# Fitting a minibinder to a helical surface of a mycobacterial ligase domain

A surface made largely of alanine, valine and leucine poses a hard problem in recognition. Its helices offer few polar side chains to pair with, and one hydrocarbon patch looks much like the next. Such a site occurs on the target here, a DNA ligase ATP-dependent N-terminal domain-containing protein from an unclassified Mycobacterium.

Target sequence: MLLLDVATTSDDVGSTSSRLTKVAHIAELLTRAAPDAAVVAIVVSWLSGELRQRQIGVGWAALRSRPPAASHPSLTVAGVDAAFSDIGGVSGKGAQARRAALLGSLLAAATDAEQTFLVRLAAPLRPGCRPPSPRRQP

Starting minibinder, 82 residues: DYRREFKDILVKALKSANLSKEERRRFRKEFERLLRGIESGKLSSAAIDARYRKAKSKGFSDEAVEVLFILARFYFRLFVEE

The predicted pose of the binder on its target:
């Protein structure tokens, strides 16, 4: 399953207020993922705005520094999940720079729509930021 | 019918798990009960979590339990919390 498939579905879900339409988009995507239980679990987590790695230790500076987008989709769901684990597993001296470099390499392989999705997914959601306001979906 | 679609997704996902035919049948039935309970308003988020913990404690396949309850919680979010 391509990352683009998930990014497209996320955009389609966000572009409607209809619960039935959101469910239809998600069910169509999950039907394509369903031969692989691991892919289903990753996709559901990402559509919920969550990483199984929780956080990968990248800051906003790294997320704002977008390389030129690829013209061709090539990233898979499983490959991106593995890349997130690789980034989150970086430790030691210079870890921040290495995480930024790995993220930059991932983003350089992504199309524009995929880059937007990846940045949104990797953004920090820590309790130490601003207190979350109650959200109403339009 | 989105319950049918989500049940079909579970069945396909469980084919990749190393489960017996009887285990797959049991998980399919339990999933349908969860979705019907969600739709009727009889299951709370806490009740879903309690069933997850019970399933984990009984030594069922971790992969199958995780997929089943990930899908059930997502269904709950779509039909109750939105």
């Amino acid at each position: 399953m391509l990352l683009l498939d998930v990014a497209t579905t996320s955009d389609d879900v966000g572009s409607t207020s209809s619960r039935l339409t959101k469910v239809a988009h998600i069910a169509e995507l999950l039907t394509r993922a369903a031969p692989d239980a691991a892919v289903v679990a990753i996709v559901v987590s990402w559509l919920s705005g969550e990483l199984r790695q929780r956080q990968i230790g990248v800051g906003w500076a790294a997320l704002r520094s977008r390389p030129p987008a690829a013209s061709h989709p090539s990233l898979t769901v499983a490959g991106v999940d593995a890349a997130f684990s690789d980034i989150g597993g970086v430790s030691g001296k210079g870890a921040q720079a290495r995480r930024a470099a790995l993220l930059g390499s991932l983003l350089a392989a992504a199309t524009d729509a995929e880059q937007t999705f990846l940045v949104r997914l990797a953004a920090p959601l820590r309790p130490g930021c601003r207190p979350p306001s109650p959200r109403r979906q339009p | 019918d989105y319950r049918r679609e989500f049940k079909d997704i579970l069945v396909k996902a469980l084919k990749s798990a190393n489960l017996s035919k009887e285990e797959r049948r049991r998980f399919r039935k339990e999933f349908e009960r969860l979705l019907r309970g969600i739709e009727s308003g009889k299951l709370s988020s806490a009740a879903i979590d309690a069933r997850y913990r019970k399933a984990k404690s009984k030594g069922f396949s971790d992969e199958a339990v995780e997929v089943l309850f990930i899908l059930a919680r997502f269904y709950f979010r779509l039909f109750v919390e939105e």

All structures and binding outcomes here are computational predictions, and none has been measured. The starting design has no reliable placement on the target. Each variant is made from the best design so far and compared with it, and every replacement is in the binder.

## Glu5Ala

Following Glu5Ala, the target is predicted to be bound better. The binder now takes a defined position, with Ala5 in its first helix grazing target Ala27. Removing a carboxylate beside a nonpolar surface probably makes that surface easier to bury. The replacement is kept.

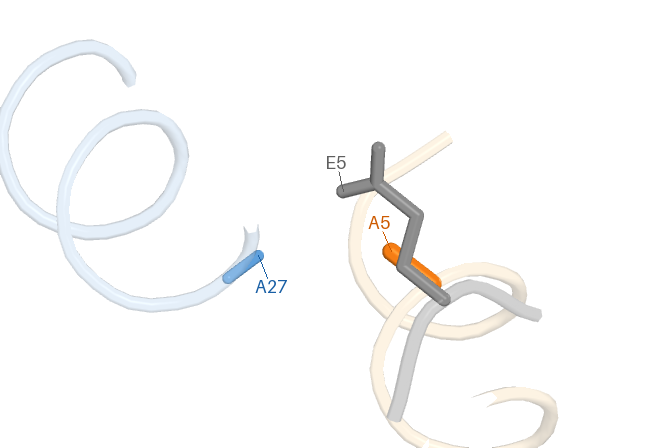
Glu5Ala beside target Ala27, with the old side chain gray, the new one orange and target residues blue. Here and below, any dashes link polar atoms that lie close in one sampled model; some don't hold up in repeat predictions, and the text doesn't count them.

## Ser16Ala and Lys42Leu

According to the model, Ser16Ala with Lys42Leu likely diminishes binding greatly. Ser16 lightly touches target Pro35, while binder loop residue Lys42 has no lasting contact. The variant cannot be placed reliably. The lost hydroxyl is a plausible cause, though neither change is isolated.

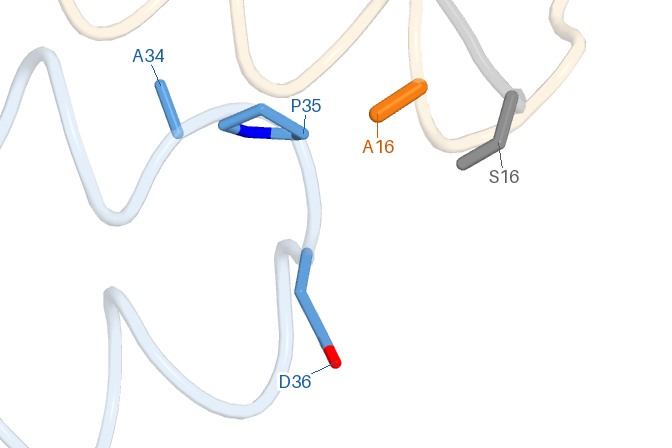
Ser16Ala near target Ala34, Pro35 and Asp36.

## Lys12Ile and Phe74Leu

At first pass, Lys12Ile with Phe74Leu seems to hurt predicted binding. Lys12 lies against target Thr31 and Ala34, and Phe74, in the binder's fourth helix, covers target Ile26, Leu30, Val44 and Leu47. With both altered, the placement becomes uncertain, and either could be responsible.

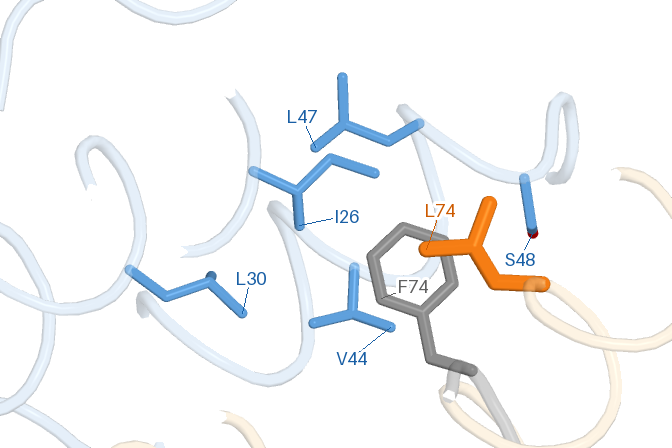
Phe74Leu among target Ile26, Leu30, Val44 and Leu47.

## Ser16Ala and Glu63Met

The computed call for Ser16Ala with Glu63Met is that binding is sharply down. Glu63 rests on target Ala37 beforehand, and no dependable complex forms afterward. Ser16Ala is common to two large losses, which strengthens the suspicion against it without proving the case.

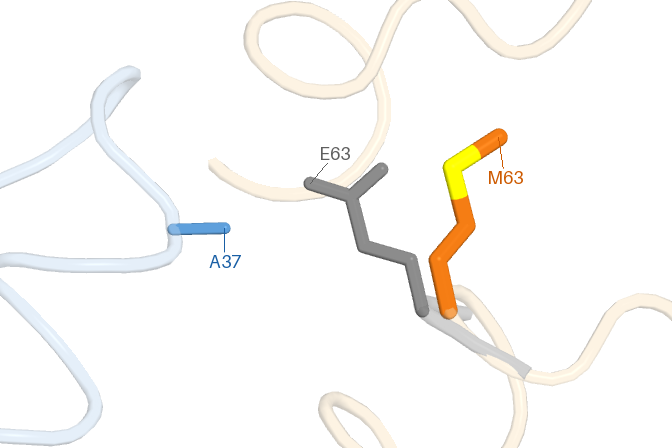
Glu63Met near target Ala37, with the variant laid onto the earlier design's pose.

## Phe74Asp

It would seem that Phe74Asp leaves predicted affinity far lower. A short, charged side chain replaces the ring covering the target's aliphatic cluster, and the binding mode dissolves. The likely cost is both lost packing and the desolvation of a carboxylate with no partner.

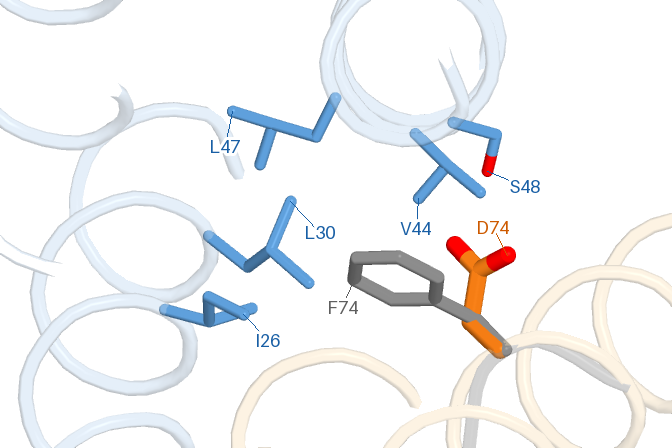
Phe74Asp near target Ile26, Leu30, Val44 and Leu47, with the variant laid onto the earlier design's pose.

## Lys12Ile, Phe74Leu and Phe76Arg

Evaluated together, Lys12Ile, Phe74Leu and Phe76Arg receive a strongly unfavorable prediction. Again there is no reliable placement. Phe76 has no persistent target contact, so any further harm from arginine may act through the binder's own fold.

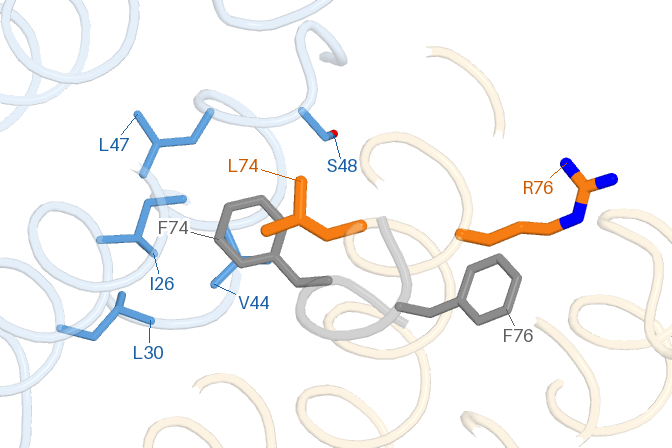
Phe74Leu and Phe76Arg, with target Ile26, Leu30, Val44 and Leu47.

## Phe6Lys

Following Phe6Lys, the target is expected to be bound far worse. Phe6 only brushes target Val23, yet the variant loses its defined position. So light a contact hardly explains this. Lysine may bring charge too near the nonpolar face, or the ring may support the binder's helices.

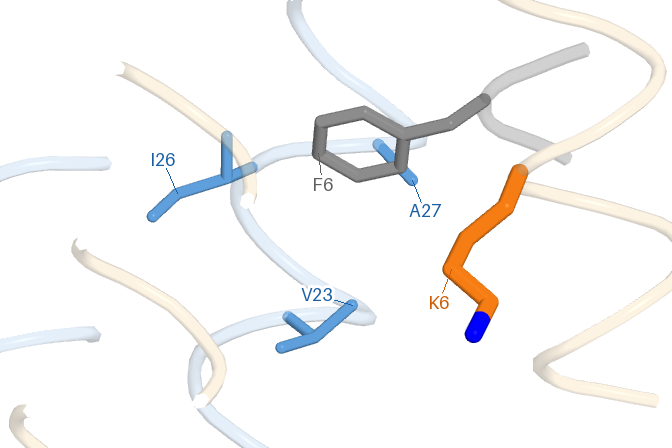
Phe6Lys near target Val23, Ile26 and Ala27, with the variant laid onto the earlier design's pose.

## Tyr2Val, Ile70Leu and Glu81Gln

By the model's account, combining Tyr2Val, Ile70Leu and Glu81Gln likely enhances binding. Val2 keeps tyrosine's contact with target Val23 but gives up Leu20. Leu70 covers target Ala41 and Val44 as isoleucine does, and position 81 stays off the interface. Binder Glu82 loses a backbone hydrogen bond to target Arg19. These contacts do not explain the gain, but all three replacements go forward.

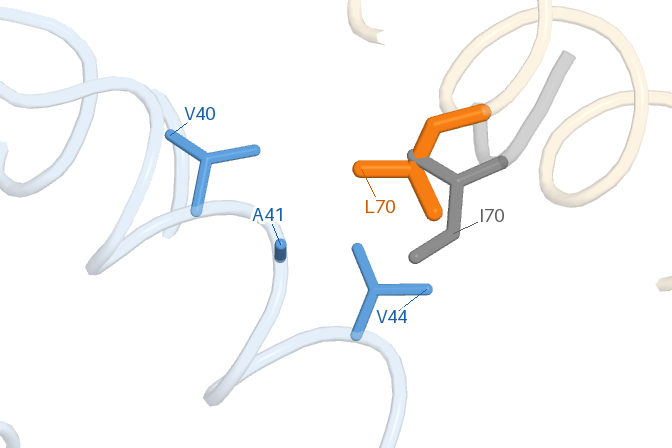
Ile70Leu beside target Val40, Ala41 and Val44.

## Val2Tyr

On a quick assessment, the reversal Val2Tyr seems to hurt modelled binding. Tyrosine reaches beyond target Val23 to Leu20 and Ala24 and hydrogen-bonds to the Leu20 backbone. More contact is therefore no guarantee of benefit, and the ring may hinder seating elsewhere. Valine stays, and probably accounts for part of the preceding gain.

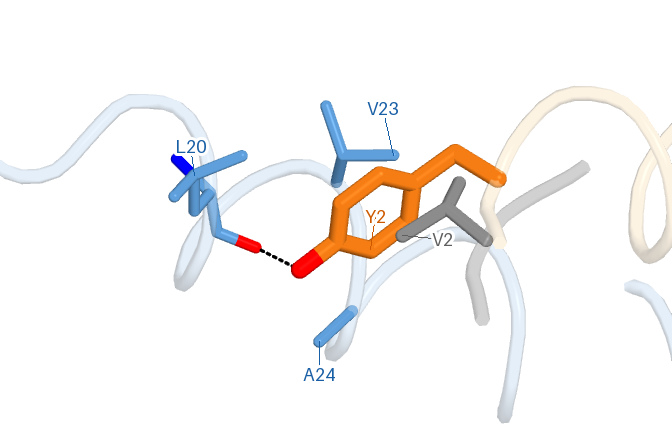
Val2Tyr beside target Leu20, Val23 and Ala24.

## Leu70Gly and Phe74Leu

For Leu70Gly with Phe74Leu, the call is that predicted binding is up. Gly70 leaves target Ala41 and only skims Val44, while Leu74 keeps target Val44 and Leu47 but releases Ile26 and Leu30. Elsewhere, binder Ser16 gains a hydrogen bond to the backbone of target Ala37, and binder Val67 and Glu63 meet target Ala37 and Ala38, respectively.

Less bulk may let the fourth helix settle closer to this alanine-rich stretch. Both replacements are kept. Phe74Leu also appears in two earlier losses, so its effect may depend on its companions.

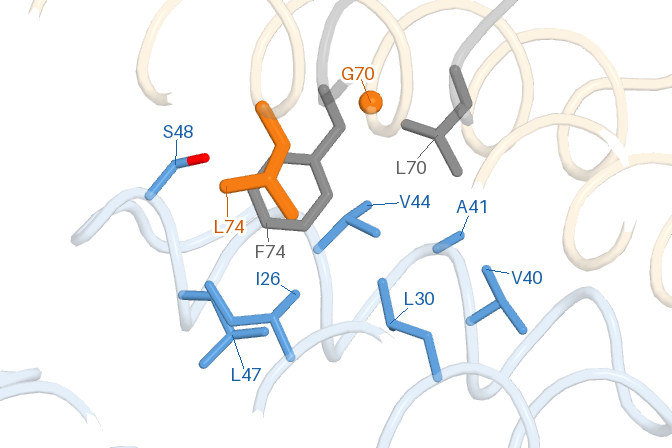
Leu70Gly and Phe74Leu facing target Ile26, Leu30, Ala41, Val44 and Leu47.

## Lys12Gln

Lys12Gln would seem to leave computed affinity about where it was. Both side chains rest on target Ala34, suggesting that their methylene groups matter more than the charge. Lysine is retained.

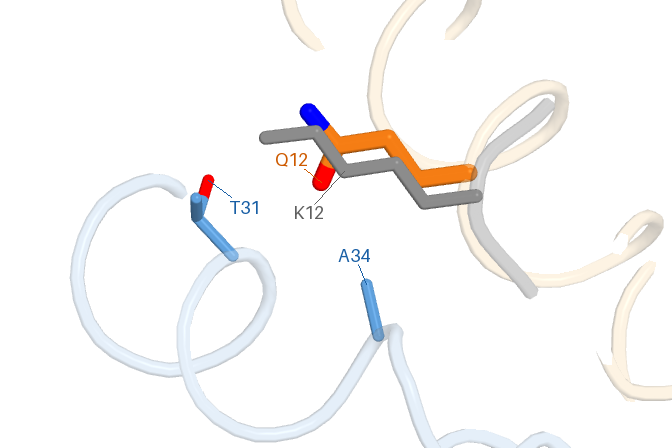
Lys12Gln beside target Thr31 and Ala34.

## Asp8Gly

On evaluation, the prediction for Asp8Gly is neutral. Neither residue makes lasting contact with the target, and a new contact between binder Leu74 and target Ile26 brings no evident benefit. Aspartate stays.

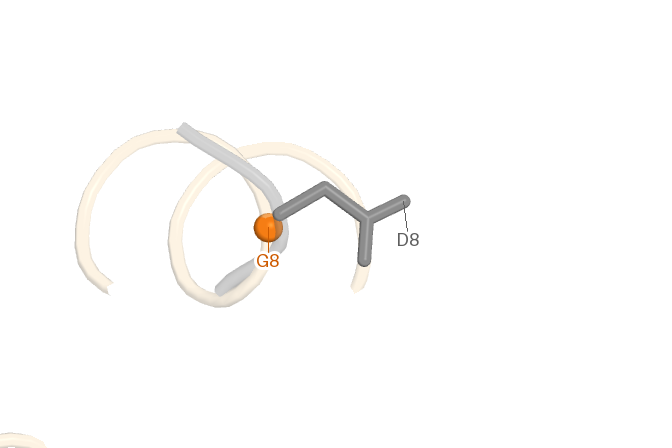
Asp8Gly, with no target residue close enough to be drawn.

## Val67Trp

Following Val67Trp, the target is predicted to be bound far worse. Valine fits against target Ala37, Val40 and Ala41, whereas tryptophan holds only Val40 and the binder shifts. Binder Val2 and Phe6 gain contacts around target Arg19, Leu20 and Val23, but the Ser16 hydrogen bond to Ala37 is lost, along with packing by binder Lys12 and Glu63. The indole appears to wedge this end of the interface open.

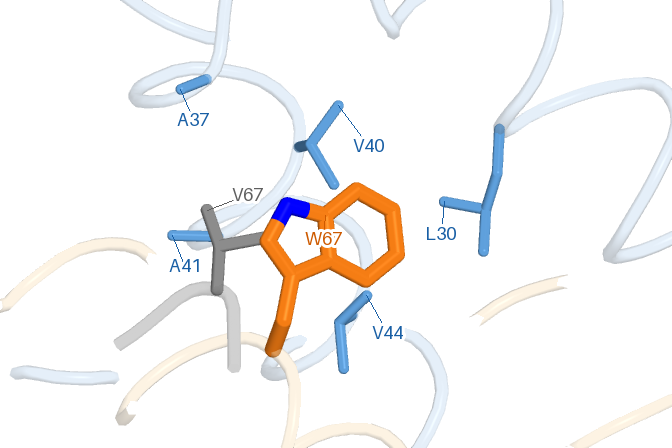
Val67Trp among target Leu30, Ala37, Val40, Ala41 and Val44.

## Ser16Thr and Leu74Met

The model suggests that Ser16Thr with Leu74Met has little or no effect on binding. Threonine preserves serine's hydrogen bonds, here to the backbone of target Pro35 and Ala37, and adds packing against Pro35. Methionine keeps target Leu47 and trades Val44 for Ile26. Each conserves the original chemistry, and neither is adopted.

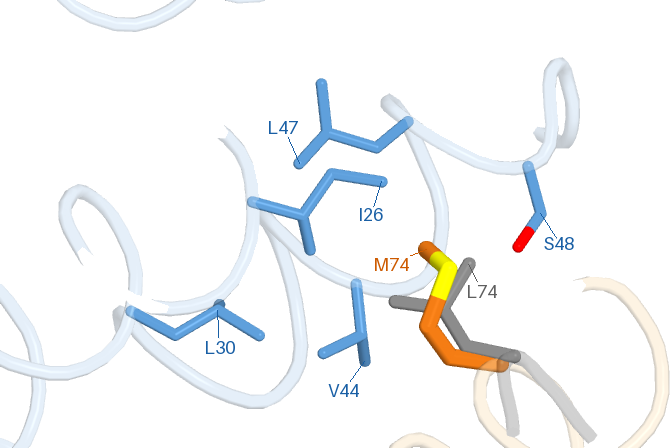
Leu74Met among target Ile26, Leu30, Val44 and Leu47.

## Lys12Thr and Val67Thr

At first pass, Lys12Thr with Val67Thr seems to hurt predicted binding. Thr12 keeps target Ala34 and adds Pro35. Thr67 hydrogen-bonds to the backbone of target Ala37 but loses valine's packing on Ala37, Val40 and Ala41. That looks a poor exchange, although position 12 may share the blame.

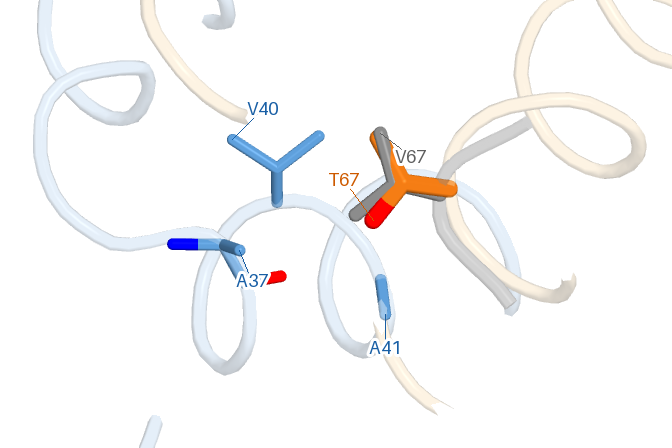
Val67Thr beside target Ala37, Val40 and Ala41.

## Ile9Val and Glu63Met

The computed call for Ile9Val with Glu63Met is that binding is up. Val9 keeps target Leu30 and exchanges Ala27 for Val40. Met63 spans target Ala37 and Ala38, where glutamate meets only Ala38, and binder Ala13 now reaches Ala37 too. A shorter branch and an uncharged chain plausibly allow a closer fit, and both are kept. The earlier loss involving Glu63Met may thus reflect Ser16Ala, though the background differs.

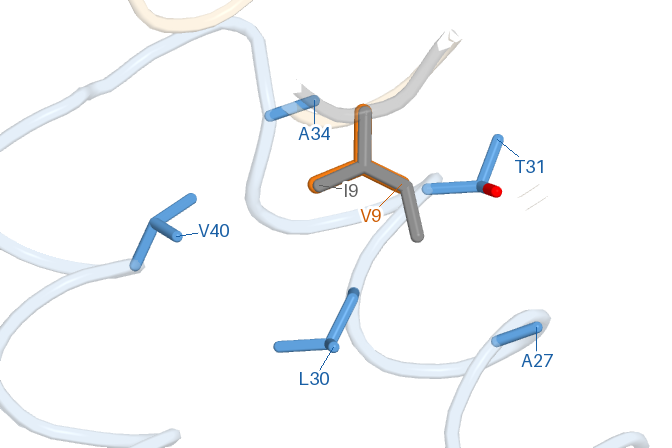
Ile9Val among target Ala27, Leu30, Ala34 and Val40.

## Phe79Met

It would seem that Phe79Met leaves predicted affinity higher. A hydrogen bond from the binder backbone at this position to target Arg19 gives way to a glancing contact, while binder Phe6 gains packing against target Leu30. The benefit may be indirect, with flexible methionine letting the helices adjust. It is carried forward.

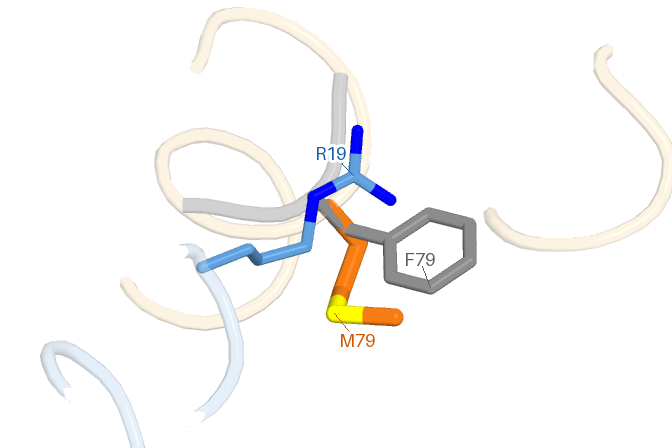
Phe79Met near target Arg19.

## Ser16Asn, Leu71Trp and Leu74Lys

Assessed together, Ser16Asn, Leu71Trp and Leu74Lys receive a strongly unfavorable prediction. The variant has no dependable placement. It alters the hydrogen-bonding serine, enlarges a leucine lying on target Val44, and puts charge against target Val44 and Leu47. Any of these could suffice.

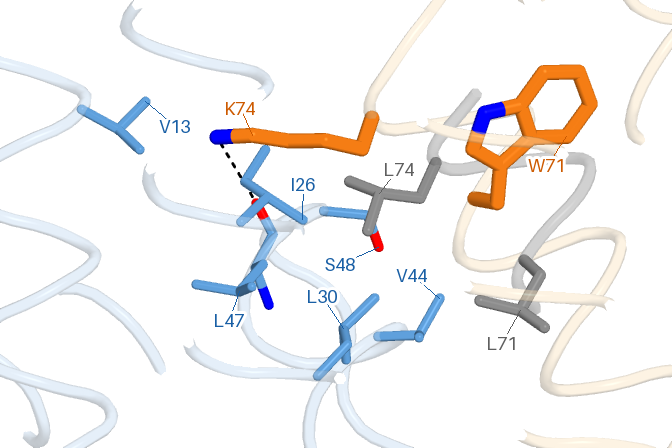
Leu71Trp and Leu74Lys near target Ile26, Leu30, Val44 and Leu47.

## Ala17Phe and Arg77Lys

Following Ala17Phe and Arg77Lys, the target is expected to be bound far worse. Phe17 presses on target Ala37, which alanine only grazes, and Lys77 merely brushes target Leu47 and Ser48, where arginine rests firmly on Ser48. Binder Phe6 moves from target Leu30 to Val23, and binder Leu78 gains a backbone hydrogen bond to target Arg19. Binder Val9 loses target Val40, and binder Ala13 loses its backbone hydrogen bond with target Ala34. The ring may pry the first helix away, but the two effects are not separated.

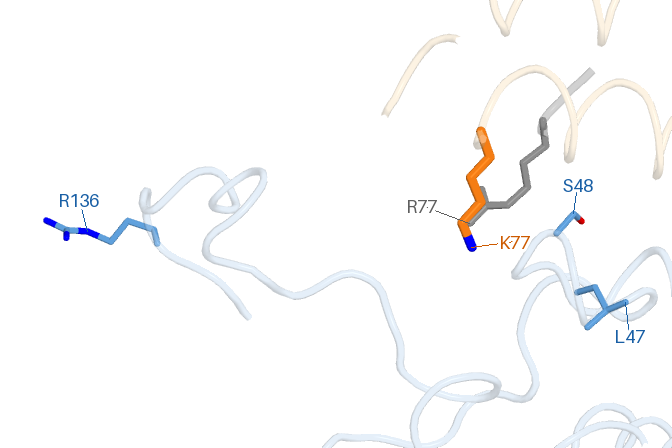
Arg77Lys near target Leu47, Ser48 and Arg136.

## What the target asks of a binder

The best design overall is the one completed by Phe79Met, which also carries Tyr2Val, Glu5Ala, Ile9Val, Glu63Met, Ile70Gly, Phe74Leu and Glu81Gln. It is predicted to bind far better than the start, with a confidently modelled interface.

Final sequence: DVRRAFKDVLVKALKSANLSKEERRRFRKEFERLLRGIESGKLSSAAIDARYRKAKSKGFSDMAVEVLFGLARLYFRLMVQE

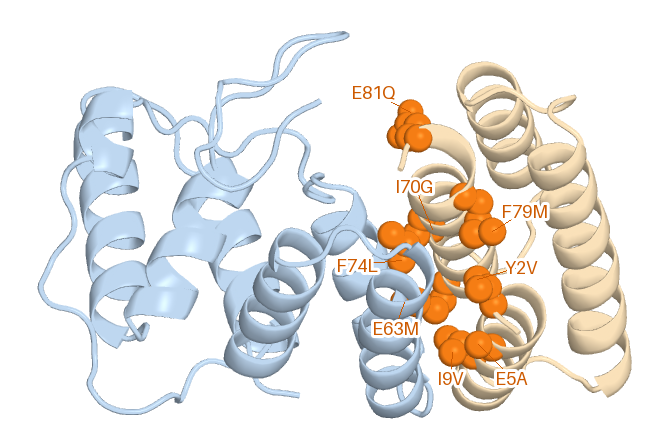
The whole final complex, with the target pale blue, the binder pale orange and side chains that differ from the start as orange spheres.

The predictions favor two closely seated, largely nonpolar helices. In the first, Val2 meets target Val23, Phe6 and Val9 share target Leu30, and Val9 also reaches Val40. Lysine or glutamine serves at position 12, against target Ala34. Polar recognition centers on the target's backbone: binder Ala13 bonds through its own main chain to Ala34, and a small hydroxyl side chain at position 16 engages Pro35 and Ala37.

In the fourth helix, the predictions favor moderate, uncharged side chains. Met63 and Val67 cover target Ala37, Ala38 and Val40, while Leu71, Leu74 and Leu78 lie along target Val44, Leu47, Val23 and Ile26. Binder Arg77 rests on target Ser48, glycine is accommodated at 70, and methionine is preferred to phenylalanine at 79.

Single replacements argue against glutamate at 5, lysine at 6, aspartate at 74, tyrosine at 2 and tryptophan at 67. Combined ones caution, less firmly, against losing the hydroxyl at 16, adding a ring at 17 or making 67 polar. Throughout, the modelled fit of the whole binder counts for more than extra contacts at any one residue.